The target is a DUF4309 domain-containing protein from Aneurinibacillus aneurinilyticus: MKKSKNLLYLFAATALITPAISPIATHNVEAATIQKQAPYISKDLLDLAKKGYLKGASTVYKIGTQYKTVKKYLTGKKIHGSEHTNSFVIGKTMIGFASRQFEKVYSTDKIITLSVEKPYVSADTVKKALGKPYKEDIYANGKAYRLIYLTGNQYVFIDGNFEYKTVNISVIDKKSWDMIP

The starting design is a 69-residue minibinder: SEEEREKRREEMEKVMEEAMKKYMEAKKKLEESESDEDSDSSDSDEEEYEESFAKLMQYLLLYSDFFKD

Predicted starting complex, target first:
């Protein structure tokens, strides 16, 4: 009976390991995958933004780059004009130039905004990763937030919307933004 | 007046919500179109997506102006 008791213990231990790895491990892998799908909210986001780069953007160009340097990368793309910026969209990345003329970008105009859309991350998760923001607002009955970080000569805006499950992350030239009336 | 300021904030939040809705609709439409083999409807859907994304981000910039003071 001692031998069969030991065999039963071994089978029971094996069975517990197998079920725990199957369904719960799959759920934990999905949760860990969701967390890893937020690498765009990590400590180096601010370090790169200080250098003018937006982590996770589909472009290697930074704040202050002149249009003539990026023009061939933007060939064939439509200019989306506004009062303050002329923008191009590449995939889920927006590149904004300071506007001198509606829907016209001159060769010496500079990138002043870089923006991406990413899956939702809560304001608390962002603050845990990046620390205390320069400014914070919660709006739309608590369903949306804006966190503003200041690093070097750049703002970093993080705009979360829980209802639509998105976050928009922007690196913005501080001087250019402060000059907008 | 404080009442005028709050009304402008409410109107701006409504504009941003409408822009977000249009963006999410265009994004969903583009994602559905990309699973199809018809590239012609994908071109139109891509343009709608880009326009709505640019509009949304431009409105988010204007919302920041609300907090400059």
């Amino acid at each position: 009976m001692k031998k069969s008791k030991n065999l039963l213990y071994l089978f029971a231990a094996t069975a517990l390991i197998t079920p725990a790895i199957s369904p719960i491990a799959t759920h934990n892998v999905e949760a860990a995958t969701i967390q890893k799908q937020a690498p765009y909210i990590s400590k180096d986001l601010l370090d790169l933004a200080k250098k003018g780069y937006l982590k996770g953007a589909s472009t290697v160009y930074k704040i202050g780059t002149q249009y003539k340097t990026v023009k061939k990368y933007l060939t064939g793309k439509k200019i989306h004009g506004s009062e303050h910026t002329n923008s191009f969209v590449i995939g889920k990345t927006m590149i904004g130039f300071a506007s001198r003329q509606f829907e016209k970008v001159y060769s010496t105009d500079k990138i002043i905004t870089l923006s991406v859309e990413k899956p939702y991350v809560s304001a608390d998760t962002v603050k845990k990763a990046l620390g205390k923001p320069y400014k914070e607002d919660i709006y739309a009955n608590g369903k949306a937030y804006r966190l503003i970080y200041l690093t070097g000569n750049q703002y970093v805006f993080i705009d979360g919307n829980f209802e639509y499950k998105t976050v928009n992350i922007s690196v913005i030239d501080k001087k250019s933004w402060d000059m907008i009336p | 007046s404080e009442e005028e300021r709050e009304k402008r904030r409410e109107e701006m939040e409504k504009v941003m919500e409408e822009a977000m809705k249009k963006y999410m609709e265009a994004k969903k439409k583009l994602e559905e179109s990309e699973s199809d083999e018809d590239s012609d409807s994908s071109d139109s859907d891509e343009e709608e997506y880009e326009e709505s994304f640019a509009k949304l981000m431009q409105y988010l910039l204007l919302y920041s102006d609300f907090f400059k003071d």

The binder lays two helices across the target's strands and adjoining loops. Helix 1 meets target Y139, Y164 and E117. Helix 2 runs from target H80, V89 and M94 toward F157 and W177, and the binder's tail reaches target K135 and D137. All structures and binding effects here come from computation, not measurement. Each variant is made from the template, the best design so far.

## Variant 1

F53V+F67L replaces two binder rings: F53 lies against target V89, K92, T93, M94 and V116, and F67 against target D137. The variant ranks worse than the starting design. V53 retains only target V89, while L67 keeps a backbone hydrogen bond to target K135. Lost packing at position 53 is a likely cause, though not an isolated one.

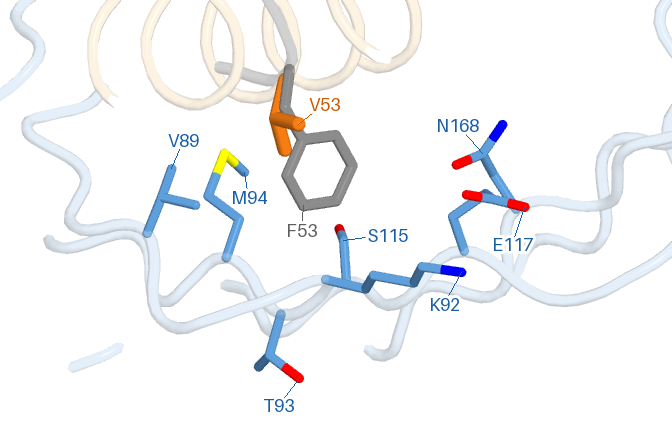
F53V near target V89, K92 and M94, with the old side chain gray, the new one orange and target residues blue. The close-ups each come from a single predicted structure, whose polar contacts are dashed; the text counts only contacts that most of the models share.

## Variant 2

F53L+A54L alters the same F53 along with A54, which rests on target H80. The predicted loss is large. The binder cannot be placed reliably, so contacts offer no explanation.

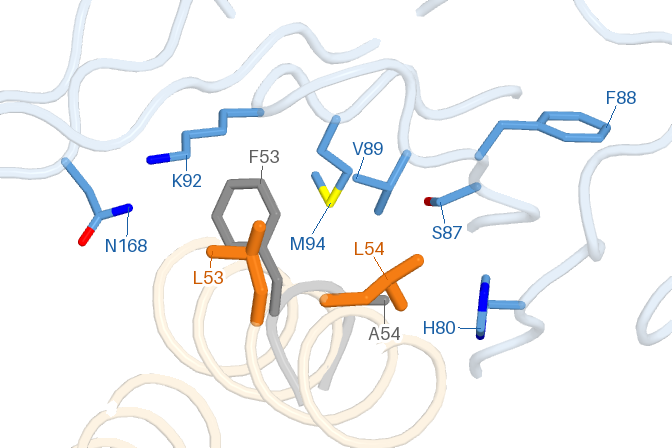
F53L+A54L with target H80, V89 and M94.

## Variant 3

R9K+F67L changes two partners of target D137, the salt-bridging R9 and the F67 ring. The variant ranks about level, and the template stays. K9 only grazes D137, while L67 meets target D137, R146 and I148. The tolerance of F67L here suggests that F53V drives the loss in variant 1.

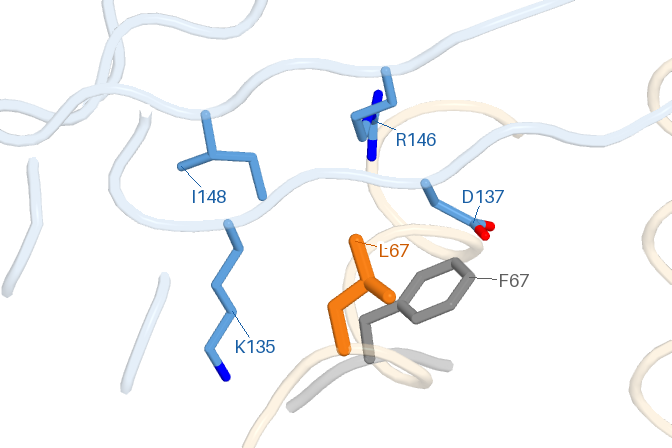
F67L with target K135, D137, R146 and I148.

## Variant 4

Y23Q+L56G replaces a tyrosine hydrogen-bonded to target E117 and a leucine that just reaches target N168. It scores far below the template. Q23 bonds to both target residues, G56 has no stable target partner, and helix 1 loses contacts with target Y164 and T166. Glycine may destabilize helix 2, although removing the tyrosine ring could also matter.

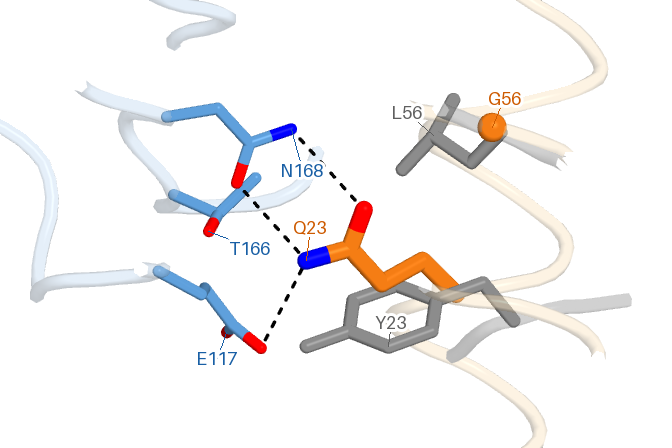
Y23Q+L56G with target E117, T166 and N168.

## Variant 5

In E51L+L61A, the original glutamate pairs with target K78 and the leucine lies on target W177. Predicted binding is essentially unchanged, and neither substitution is kept. L51 skims target H80, and A61 makes a backbone hydrogen bond to W177. The salt bridge appears dispensable.

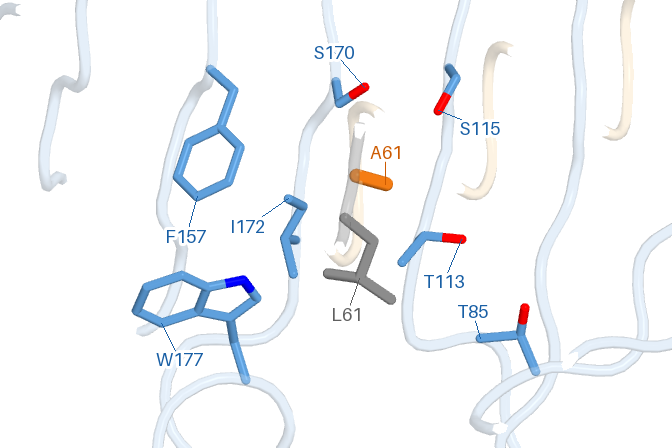
L61A with target T113, F157, I172 and W177.

## Variant 6

E51F+L62F exchanges that same glutamate and a leucine in marginal contact with target H84. The variant is superior by the score and becomes the template. F51 hardly engages target H80, whereas F62 sits among target H84, T85, T113, W177 and I180. A broad ring can plausibly cover more of this surface than leucine, but the gain cannot be assigned to either substitution alone.

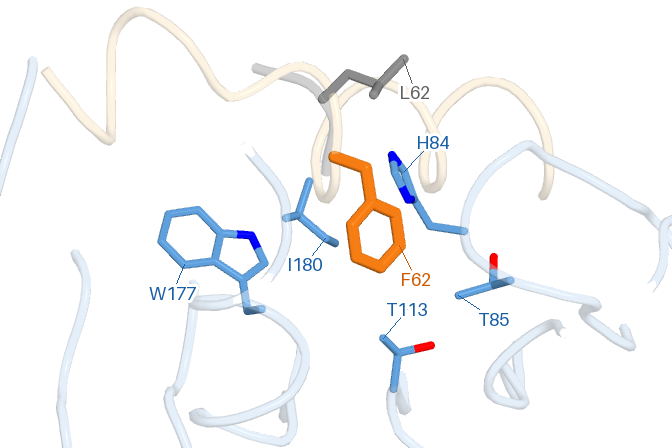
L62F with target H84, T85, T113, W177 and I180.

## Variant 7

A54I+L56I places isoleucines at the alanine on target H80 and the leucine near target N168. It is predicted to weaken binding greatly. I54 adds contacts with target S87, V89 and M94, but binder F53 loses V89, and I56 holds no target contact. The bulk at 54 may crowd its neighbor, and beta-branched residues generally suit helices less well.

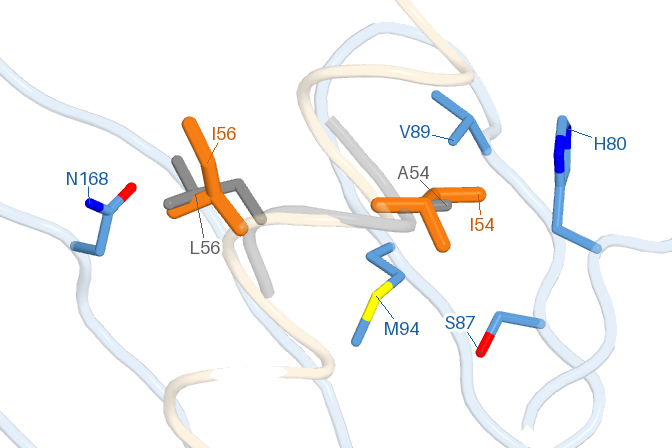
A54I+L56I with target H80, S87, V89, M94 and N168.

## Variant 8

L56E+K68Q changes the leucine near target N168 and a tail lysine that hydrogen-bonds to the backbone of target W177 and I180. The variant ranks far worse. No dependable pose emerges, leaving the structural cause unresolved.

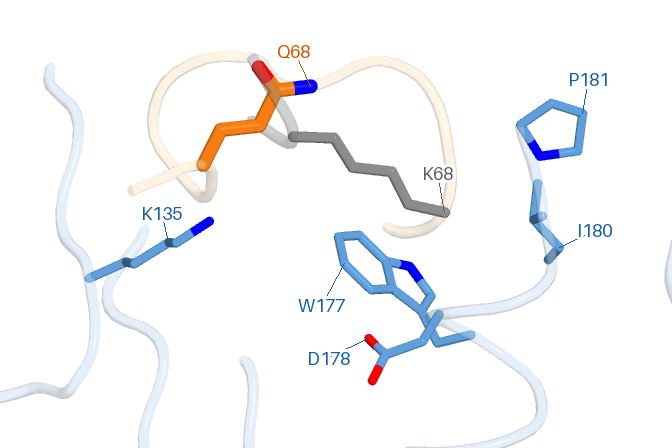
K68Q, laid onto the earlier design's pose, with target K135, W177 and I180.

## Variant 9

F66L+K68Q pairs the same lysine substitution with replacement of a ring touching target Y139. It scores on a par with the template, which is retained. L66 and Q68 only brush target D137 and K135, respectively. The lysine's hydrogen bonds seem to add little, pointing to L56E as the likelier problem in variant 8.

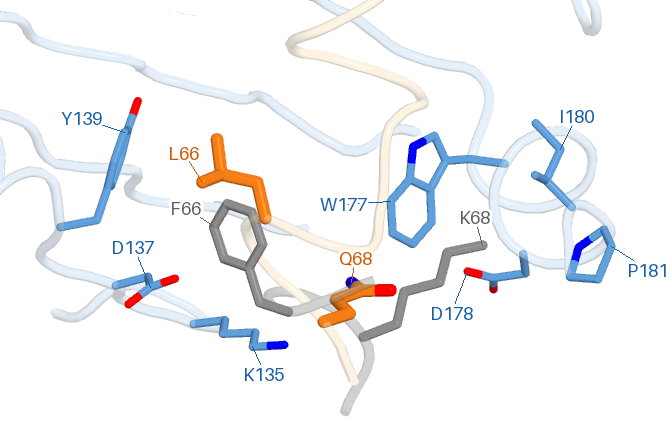
F66L+K68Q with target K135, D137, Y139 and W177.

## Variant 10

M20E+L56A replaces a methionine lying against target Y164 and shortens the leucine near target N168. A large predicted loss follows. The pose shifts, with E20 meeting target T14 and A56 lacking a consistent partner. Charge may be unwelcome at position 20. Alternatively, L56 may support the binder's own fold, since every variant that replaces it fares badly despite its minimal target contact.

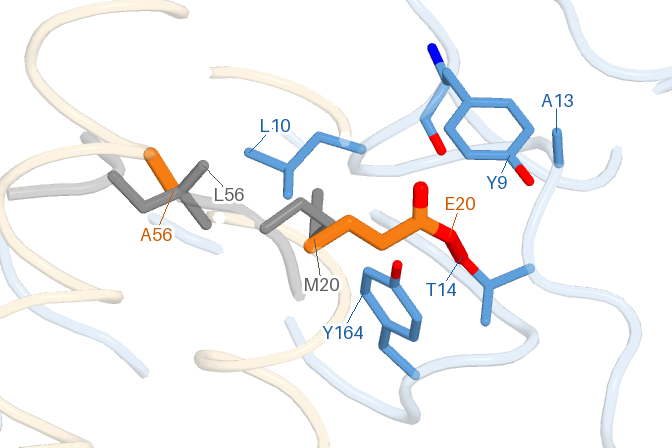
M20E+L56A, with the old binder laid onto the new pose, near target T14 and Y164.

## Variant 11

K55D+F67M alters a lysine at the edge of target G81 and the ring now resting on target D137, Y139 and R146. The ranking hardly moves, and the template stands. D55 has no lasting target contact, while M67 reaches target D137, R146 and I148. Position 67 appears to accept several hydrophobic shapes.

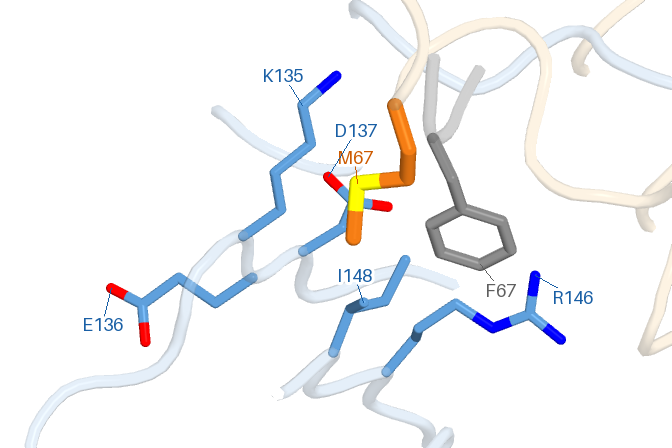
F67M, with the old binder laid onto the new pose, near target D137, R146 and I148.

## Variant 12

E47Q+F62D replaces a glutamate with no stable target partner in this template and the ring between target H84 and W177. The variant scores about the same and is not carried forward. Q47 stays unengaged, and D62 gives up the ring's packing and approaches the like-charged target E83. New contacts elsewhere, including binder Y63 with target Y139, may compensate. The contacts do not readily explain this result, which cautions against crediting F62 alone for variant 6.

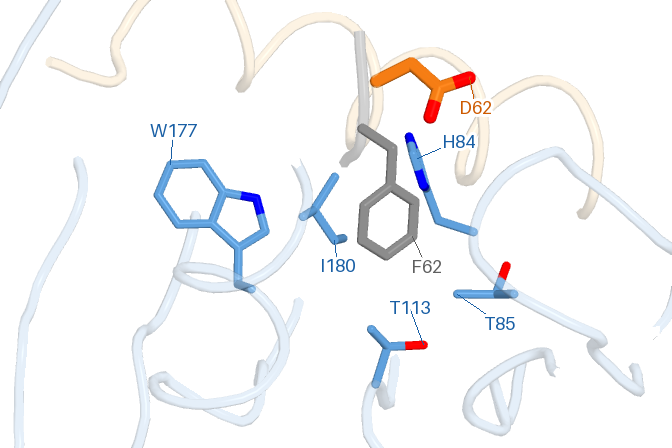
F62D with target H84, T85, W177 and I180.

## Variant 13

E17D+F53W shortens a glutamate hydrogen-bonded to target Y164 and enlarges the ring on target V89, M94 and V116. It is predicted to strengthen binding and becomes the template. W53 keeps those partners, extends to target K92, T93, S115 and E117, and hydrogen-bonds to target N168. The indole's broad face and NH donor probably suit this mixed nonpolar and polar patch. D17 may also contribute, since it adds packing against Y164 while keeping the hydrogen bond.

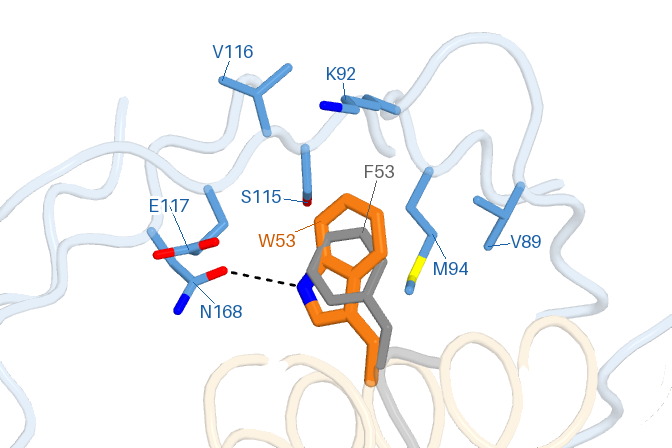
F53W with target V89, M94, S115, E117 and N168.

## Variant 14

W53H+M57H replaces that tryptophan and a methionine contacting target M94 and N168. By the score, the variant is far inferior. H53 holds only target K92 and M94, and H57 meets target M94, T113 and S115. Two polar rings probably cover the area around M94 less well, though their effects are not separated.

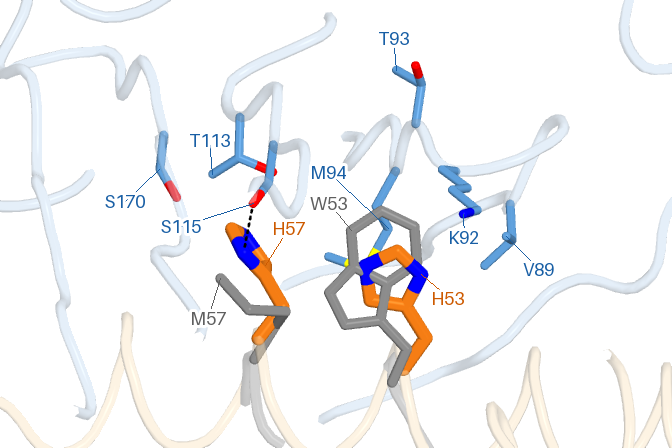
W53H+M57H with target K92, M94, T113 and S115.

## Variant 15

Q58E+L61I changes a glutamine beside target S82 and a leucine now nestled against target T113, F157 and I172. There is no clear predicted gain or loss, so the template remains. I61 preserves the leucine's contacts. E58 adds hydrogen bonds to target H84 and the E83 backbone, perhaps offset by repulsion from the E83 side chain.

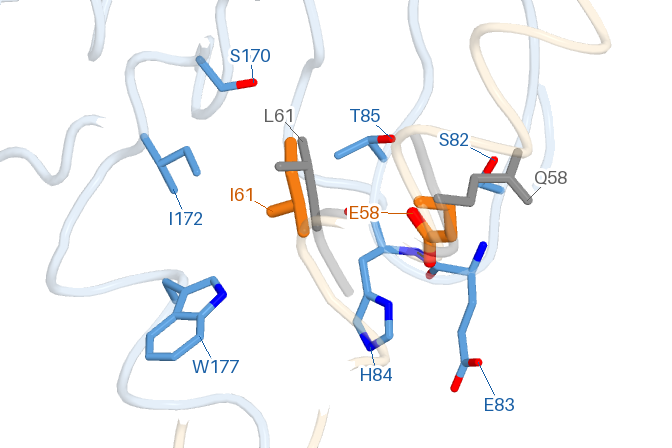
Q58E+L61I with target S82, E83, H84 and I172.

## Variant 16

M16H+L61H replaces a methionine on target Y139 and the same leucine. It scores below the template. H16 loses hold of Y139, while H61 keeps the leucine's partners and adds a hydrogen bond to target S170. The cost may lie in the lost methionine packing or in placing a polar ring beside target F157 and I172.

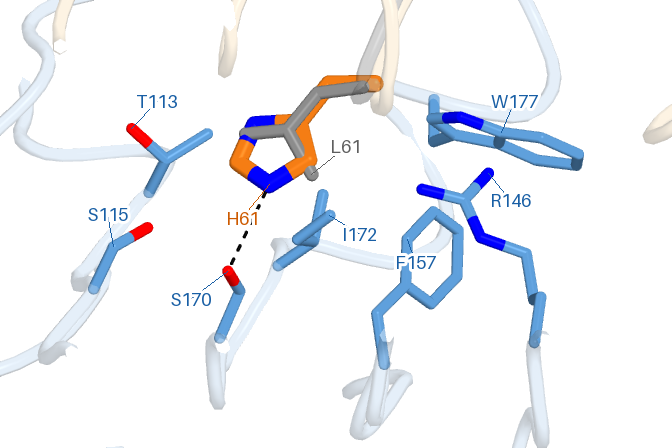
L61H with target T113, F157, S170 and I172.

## Final design and target preferences

The best design is variant 13, which carries E17D+E51F+F53W+L62F relative to the start: SEEEREKRREEMEKVMDEAMKKYMEAKKKLEESESDEDSDSSDSDEEEYEFSWAKLMQYLLFYSDFFKD

It ranks far better than the starting design, and its interface is predicted with confidence.

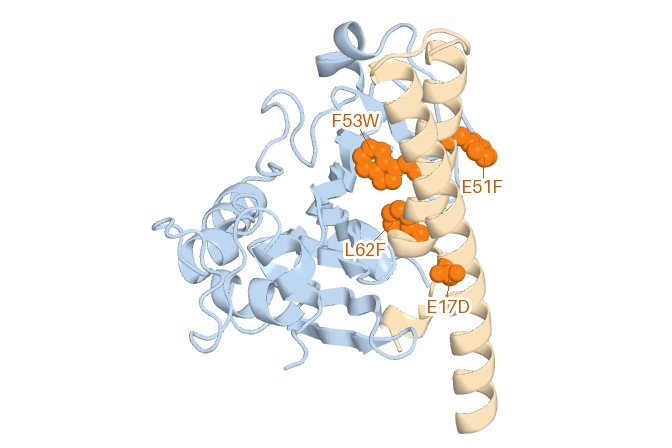
The final complex, with the target pale blue, the binder pale orange and side chains that differ from the start as orange spheres.

The predictions favor a large aromatic residue at binder position 53, with tryptophan in the best design spanning target V89, M94 and E117 and bonding to N168. They favor keeping its neighbors: a small A54, a flexible nonpolar M57, and L56, whose role may be structural. On helix 1, the preferred designs retain M16 against target Y139, M20 against Y164, and Y23 bonded to E117. Because substitutions come in pairs, these assignments remain inferences.

Binder position 61 accepts the aliphatic residues tried, and position 67 accepts phenylalanine, leucine or methionine. F62 packs broadly but appears replaceable, as do the E51 salt bridge and the K68 hydrogen bonds. The predictions disfavor variants that shrink position 53, enlarge 54, replace L56, or put polar residues in place of the methionines at 16, 20 and 57.